The target is the copper homeostasis periplasmic binding protein CopC from Alphaproteobacteria.

Target sequence: MRRVFVSAAAALLVVAGAANAHPKLVSATPATNATVAKPARVTLRFSEKLMPKFSGADLMMTGMNGMKHAPMKVASAATVAPDGRTLVITPKSPLGAGTYSVAWHVVSADTHRITGNHAFAVK

Starting nanobody binder, numbered sequentially along the chain: QVQLVESGGGLVQAGGSLRLSCAASGRTSSLKLVGWFRQAQGKEREFVATILLKLGLTYYTNSVKGRFTISRDDATNTVYLQMNSLKPEDTAIYYCAAPKKLGGLNPDEAGDYAYWGQGTQVTVSS

Predicted starting complex, target first:
């Protein structure tokens, strides 16, 4: 008598829905709350492909000389990189020493919209 | 597969208004974005407006901002283009279109759209 027991494969279906629920920020340069010298750009990589025309960001300076101040907009451009997943924020001029925040919004190809902030410092 | 049919075109005097309709049929549950394009005689097809249906997000070419409004009626699978303050330069055949997928889509690029209606003529007289 042979026992046949190939029946318990149903549990794998539960995971697929969670993987596609919302786009997530996967990595950033500069890293969150990092202090870096002379960054040429900020990059934000997401878990899903983005729709460029519905995605963007503002770069804000939030402090200087060790003191916080009201957010001040810094001239920059935001574009989606050729990989379709990375939002690139390029300052129009080199960033001075201080603290910064990127206020971003993205729309994924699955029509999910999320927003967030990404903080870093320049030395 | 999605079929799109435009209606509501016609002749109107400058300063007037028209409302175009884009009725969708077929596998409309997969329809996520509708764009409007127009083609004037002797010119290339140009982007007018788009709507992302789930989120209601809209995007317009600069020459129509403030005059045209894109909207939807989910109950009838219909997208509208309300065209106000019409100018002779708005004279064109107007097309609605939908893409197969949104990944990598540029909503203002006609080549990224797979499904097209037959078009409706809009003529604005001076």
């Amino acid at each position: 008598m042979r026992r046949v027991f190939v029946s318990a494969a149903a549990a794998l279906l539960v995971v697929a829905g969670a993987a596609n629920a919302h786009p997530k920020l996967v990595s950033a340069t500069p890293a969150t709350n990092a202090t870096v010298a002379k960054p040429a750009r900020v990059t934000l990589r997401f878990s899903e492909k983005l729709m460029p025309k519905f995605s963007g960001a503002d770069l804000m300076m939030t402090g200087m000389n060790g003191m916080k101040h009201a957010p001040m907009k810094v001239a920059s451009a935001a574009t989606v990189a050729p990989d379709g997943r990375t939002l690139v924020i390029t300052p129009k001029s080199p960033l001075g020493a201080g603290t910064y925040s990127v206020a971003w919004h993205v729309v994924s190809a699955d029509t999910h919209r999320i927003t967030g902030n990404h903080a870093f410092a320049v030395k | 597969q999605v079929q799109l049919v435009e209606s509501g075109g016609g002749l109107v005097q400058a300063g007037g208004s028209l409302r175009l309709s884009c009725a969708a049929s077929g596998r409309t549950s997969s329809l996520k974005l509708v764009g409007w394009f127009r083609q004037a005689q002797g010119k290339e097809r140009e982007f007018v407006a788009t709507i992302l249906l789930k989120l209601g997000l809209t995007y317009y070419t600069n020459s129509v901002k403030g005059r045209f409004t894109i909207s939807r009626d989910d109950a009838t699978n219909t997208v509208y283009l309300q065209m106000n303050s019409l100018k002779p330069e708005d004279t064109a055949i107007y097309y609605c279109a939908a893409p197969k997928k949104l990944g990598g889509l540029n909503p203002d690029e006609a080549g990224d759209y797979a499904y097209w209606g037959q078009g409706t003529q809009v003529t604005v007289s001076s």

However plausible they seem, all structures and binding effects described here are computed, not measured.

The first step combines L52->W, Y59->W and L102->F in the binder and is predicted to weaken binding greatly. In the parent sequence, L52 rests against target M51 and T111, Y59 against K53 and F54, and L102 against M51 and A109. The variant has no reliable pose. Three larger side chains may crowd the interface, but none can be singled out, and all are discarded.

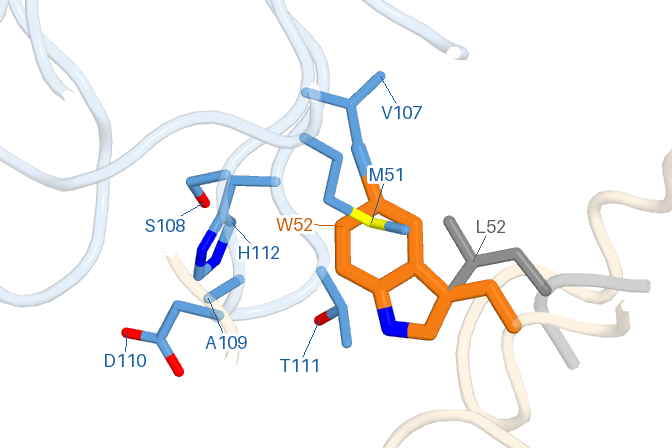
L52->W near target M51, V107 and T111, with the old side chain gray, the new one orange and target residues blue. In every panel, a dashed line is a polar contact in that particular model; the text counts only contacts that most of the models share.

K54->N with L102->W leaves predicted binding about the same. Binder N54 replaces a packing contact on target T111 with hydrogen bonds, including to its backbone. The broad W102 ring keeps M51 and A109 and also reaches D110 and T111, while binder L52 loses M51. Gains and losses may cancel, and the parent sequence stands.

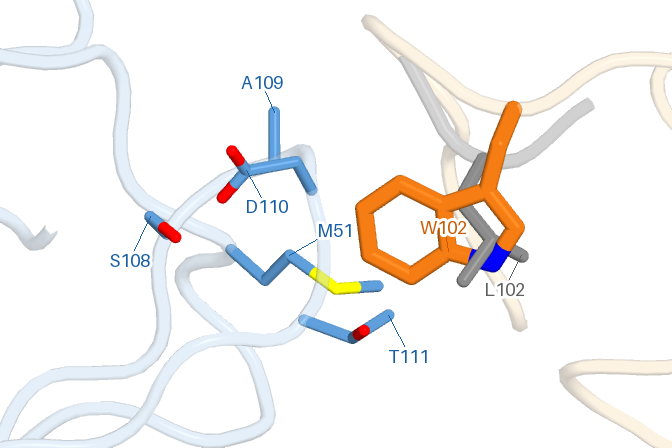
L102->W near target M51, A109, D110 and T111, with the old binder superimposed on the new pose.

Pairing L102->M with P107->R brings a large predicted loss. Binder L102 had touched target M51 and A109, and P107 had lain against K53, but the variant cannot be placed with confidence. An arginine beside that lysine could be repelled, although this step does not separate the two mutations. Neither is kept.

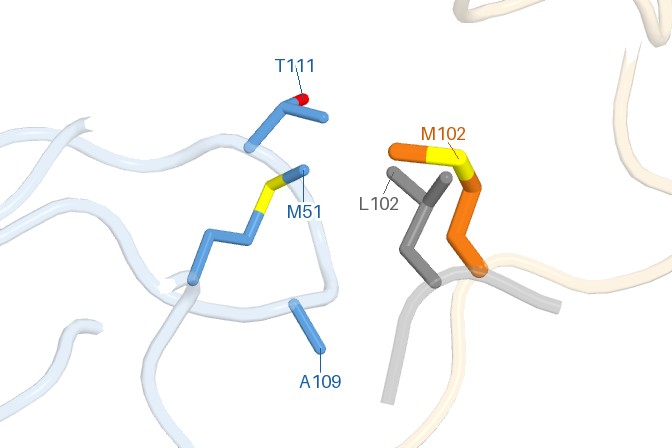
L102->M beside target M51, A109 and T111.

G103->I and D108->E together are predicted to strengthen binding. In the binder's CDR3 loop, G103 only grazes target A109, whereas isoleucine supplies a nonpolar side chain that settles against it. E108 preserves the salt bridge to target K53, and binder Y59 loses contact with F54. The added packing is a plausible cause, though it is not isolated. Both mutations enter the parent sequence.

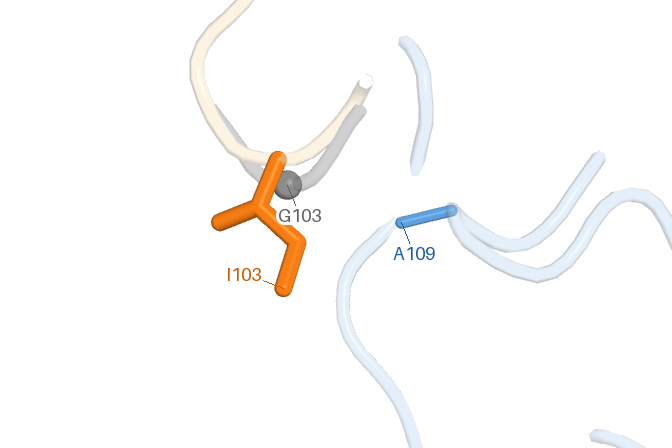
G103->I next to target A109.

The next step, G104->D alone, yields a predicted gain. The glycine has no lasting contact with the target, but aspartate forms a salt bridge with K49, on a target loop. Binder L102 also firms up against A109. Pairing opposite charges probably accounts for the benefit, and D104 is carried forward.

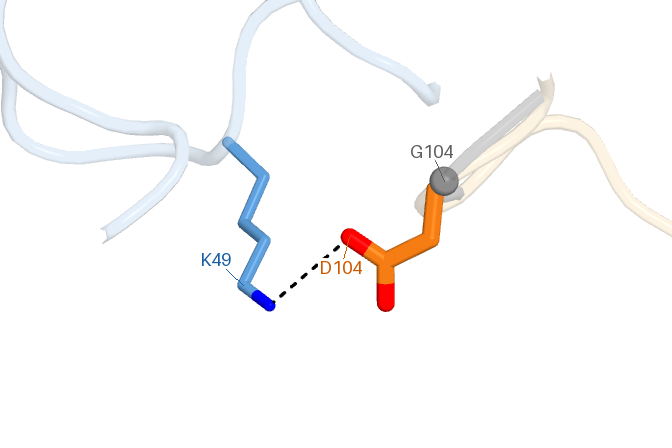
G104->D with target K49.

With L57->A and D104->S, the nanobody is less likely to bind, by the model. Binder A57 still meets target F54, but uncharged S104 gives up the salt bridge to K49, and binder L52 and K54 lose their packing on T111. This fits a role for the charge at 104, though the smaller side chain at 57 may contribute. The parent sequence is retained.

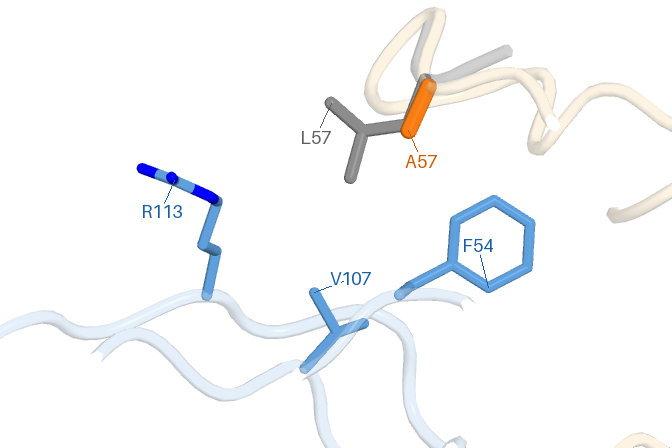
L57->A near target F54, V107 and R113.

Combining P107->V, E109->K and A114->D in CDR3 is predicted to strengthen binding. Binder V107 lies against target K53, as the proline did, and positions 109 and 114 make no stable contact before or after. Binder K54 loses its packing on T111, and E108 its salt bridge to K53. The contacts therefore do not explain the improvement. All three mutations join the parent sequence.

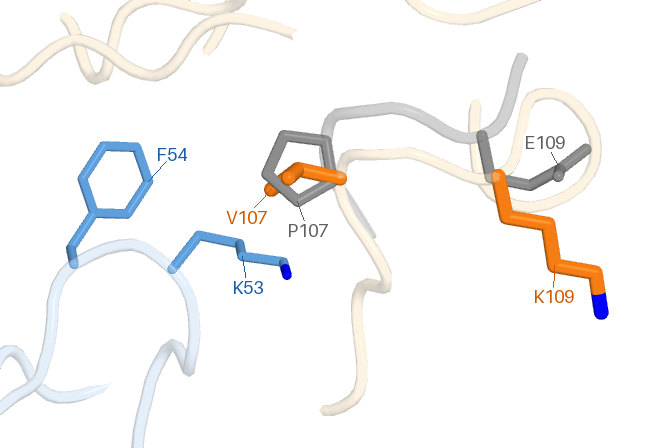
P107->V and E109->K, shown with target K53 and F54.

A large predicted loss follows K54->R, L55->P and L102->Y. Binder R54, like the lysine, only skims target T111. P55 loses the leucine's contact with target V107 and merely brushes R113, while Y102 leaves M51 and A109 for T111. Binder L52 shifts from M51 to target V107, and K32 meets T111. Uncovering the nonpolar M51 may be costly, as may proline's constraint on the CDR2 backbone. The set is dropped.

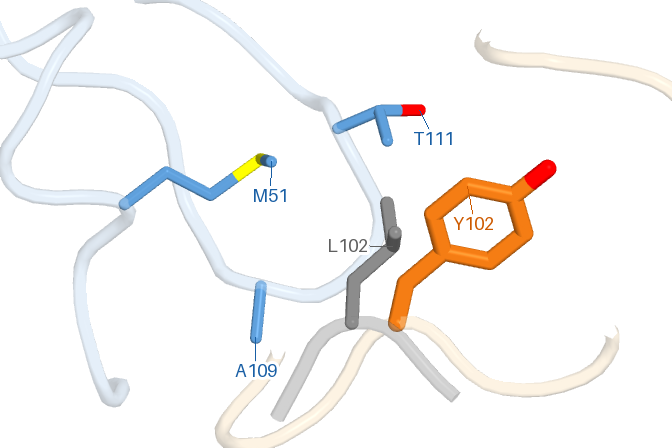
L102->Y among target M51, A109 and T111.

L52->P with V107->I is also predicted to weaken binding sharply. Binder L52 spans target M51, F54 and T111, but proline reaches only F54, and binder Y59 loses a hydrogen bond to K53. I107 keeps K53 and adds F54, while binder T50 and L55 pick up F54 and T111, respectively. These additions apparently cannot compensate, which suggests that leucine's reach at 52 matters. Neither mutation is adopted.

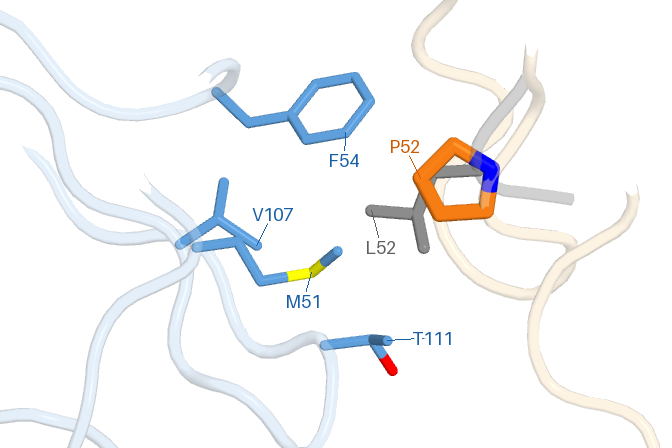
L52->P near target M51, F54, V107 and T111.

On its own, L102->R makes binding less likely, by the model. The leucine lies against target M51 and A109, whereas arginine scarcely reaches A109. Binder I103 also loses A109 and D104 its salt bridge to K49, although E108 regains K53 and L55 meets R113. A charged side chain seems poorly suited to this nonpolar patch and may unsettle its CDR3 neighbours. Leucine stays.

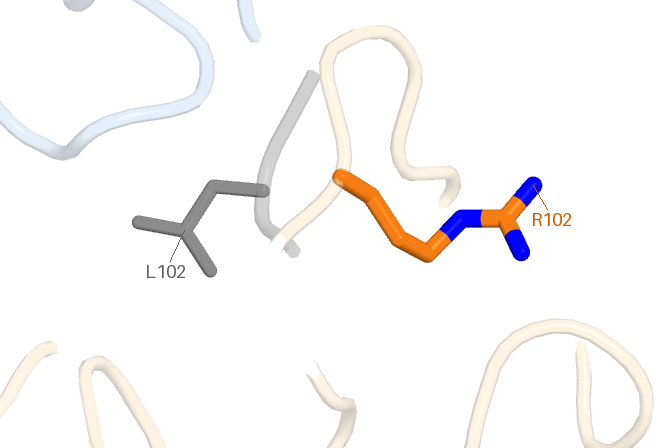
L102->R, with the old binder superimposed on the new pose and no target residue near enough to draw.

Predicted binding is essentially unchanged by L55->I and L102->M. Binder I55 trades close contact with target V107 for glancing ones with V107, T111 and R113, and T50 gains F54. Flexible, nonpolar M102 preserves the contacts with M51 and A109. Its tolerance here points to P107->R as the likelier cause of the earlier loss, although the parent sequence differed then. Neither mutation is taken up.

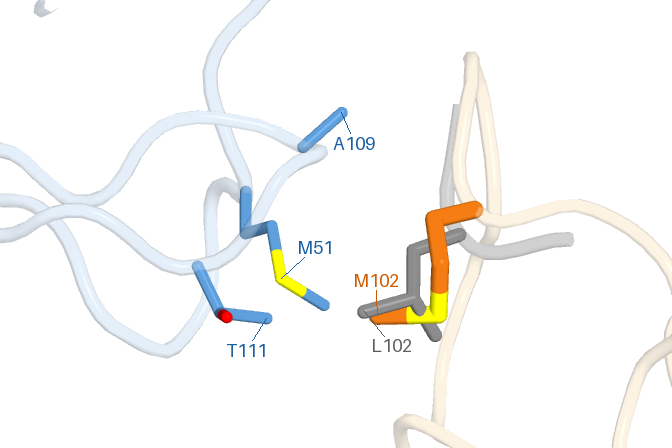
L102->M with target M51, A109 and T111.

K54->L, L55->Q and E108->A produce a large predicted loss. The variant has no dependable pose, so its contacts are unknown. In the parent sequence, binder K54 and E108 touch the target only lightly, while L55 sits against V107 on a target strand. Making position 55 polar is thus a reasonable but unproven explanation, and the set is discarded.

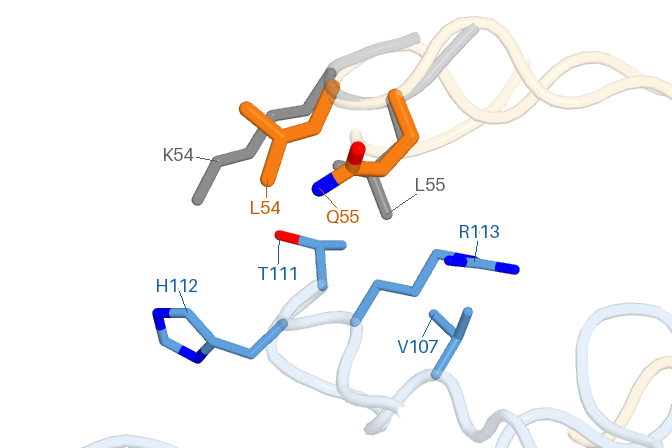
L55->Q and K54->L near target V107, T111, H112 and R113, with the variant superimposed on the earlier design's pose.

After L55->N and L57->V, the nanobody is much less likely to bind, by the model. Binder N55 leaves target V107 and hydrogen-bonds to the backbone of T111. V57 keeps F54, and binder T50 gains it, but L52 loses T111 and Y59 its hydrogen bond to K53. The new polar contact seems a poor substitute for nonpolar packing, though shortening residue 57 could share the blame. The parent sequence remains.

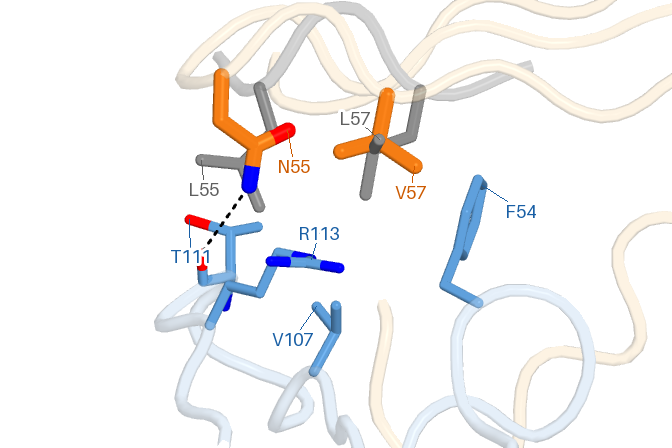
L55->N and L57->V near target F54, V107, T111 and R113.

K54->Q with I103->V makes little difference to predicted binding. Binder Q54 forms a hydrogen bond to target T111, where lysine only grazed T111 and H112. The shorter V103 holds A109 but no longer reaches K49. The effects may offset each other or both be small, and the mutations are not retained.

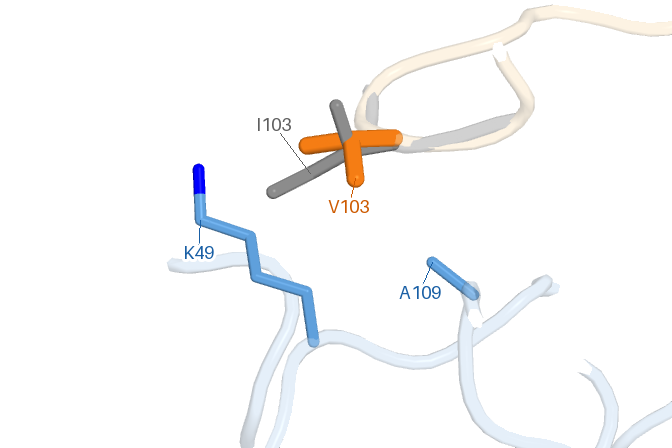
I103->V beside target K49 and A109.

D104->L, V107->F and G111->A are predicted to weaken binding severely. Binder L104 cannot form the salt bridge to target K49 and finds no other stable contact. F107 keeps K53 and adds F54, binder K54 gains a hydrogen bond to H112, and binder position 111 still has no steady partner. Loss of the charge pair is a likely contributor, consistent with the serine variant, but is not isolated. The parent sequence is kept.

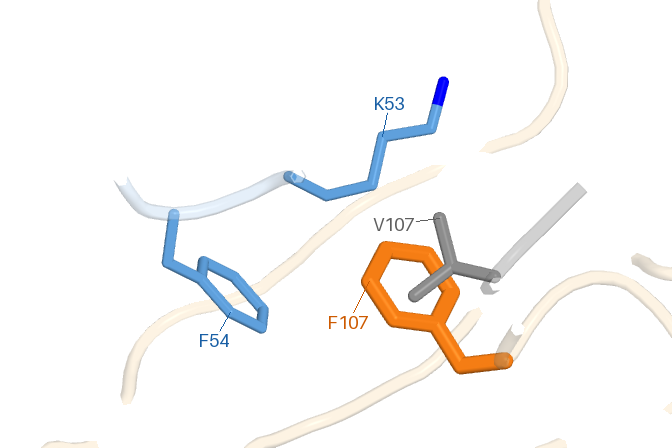
V107->F near target K53 and F54.

The best design overall carries G103->I, G104->D, P107->V, D108->E, E109->K and A114->D, all in CDR3. It shows a large predicted gain over the start, with moderate confidence in the modelled interface.

Final sequence: QVQLVESGGGLVQAGGSLRLSCAASGRTSSLKLVGWFRQAQGKEREFVATILLKLGLTYYTNSVKGRFTISRDDATNTVYLQMNSLKPEDTAIYYCAAPKKLIDLNVEKAGDYDYWGQGTQVTVSS

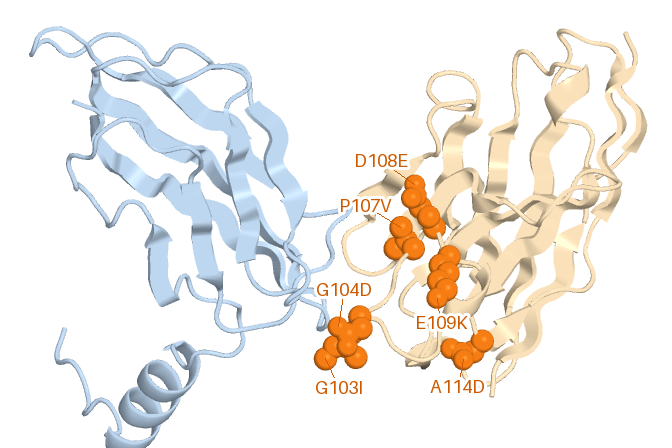
The final complex, with the target pale blue, the binder pale orange and side chains that differ from the start as orange spheres.

Against CopC, the predictions favor a nonpolar contact surface flanked by an acidic residue. In CDR2, binder L52 covers target M51, F54 and T111, L55 meets V107, and L57 meets F54, while Y59 offers a ring for K53 and F54 and a hydrogen bond to K53. In CDR3, position 102 suits a nonpolar side chain over target M51 and A109, with methionine and tryptophan tolerated in some combinations. Position 103 suits a branched aliphatic residue against A109, and valine at 107 rests on K53. Aspartate at 104, facing target K49, has the clearest individual support, whereas the salt bridge from binder 108 to K53 appears dispensable and added hydrogen bonds from 54 bring no net gain.

The predictions argue most directly against arginine at binder 102. With less certainty, because the mutations came in groups, they also disfavor removing the charge at 104, proline at 52 or 55, polar residues at 55, shorter side chains at 57, arginine or larger nonpolar residues at 107, and enlarging several aromatic or nonpolar contact residues at once.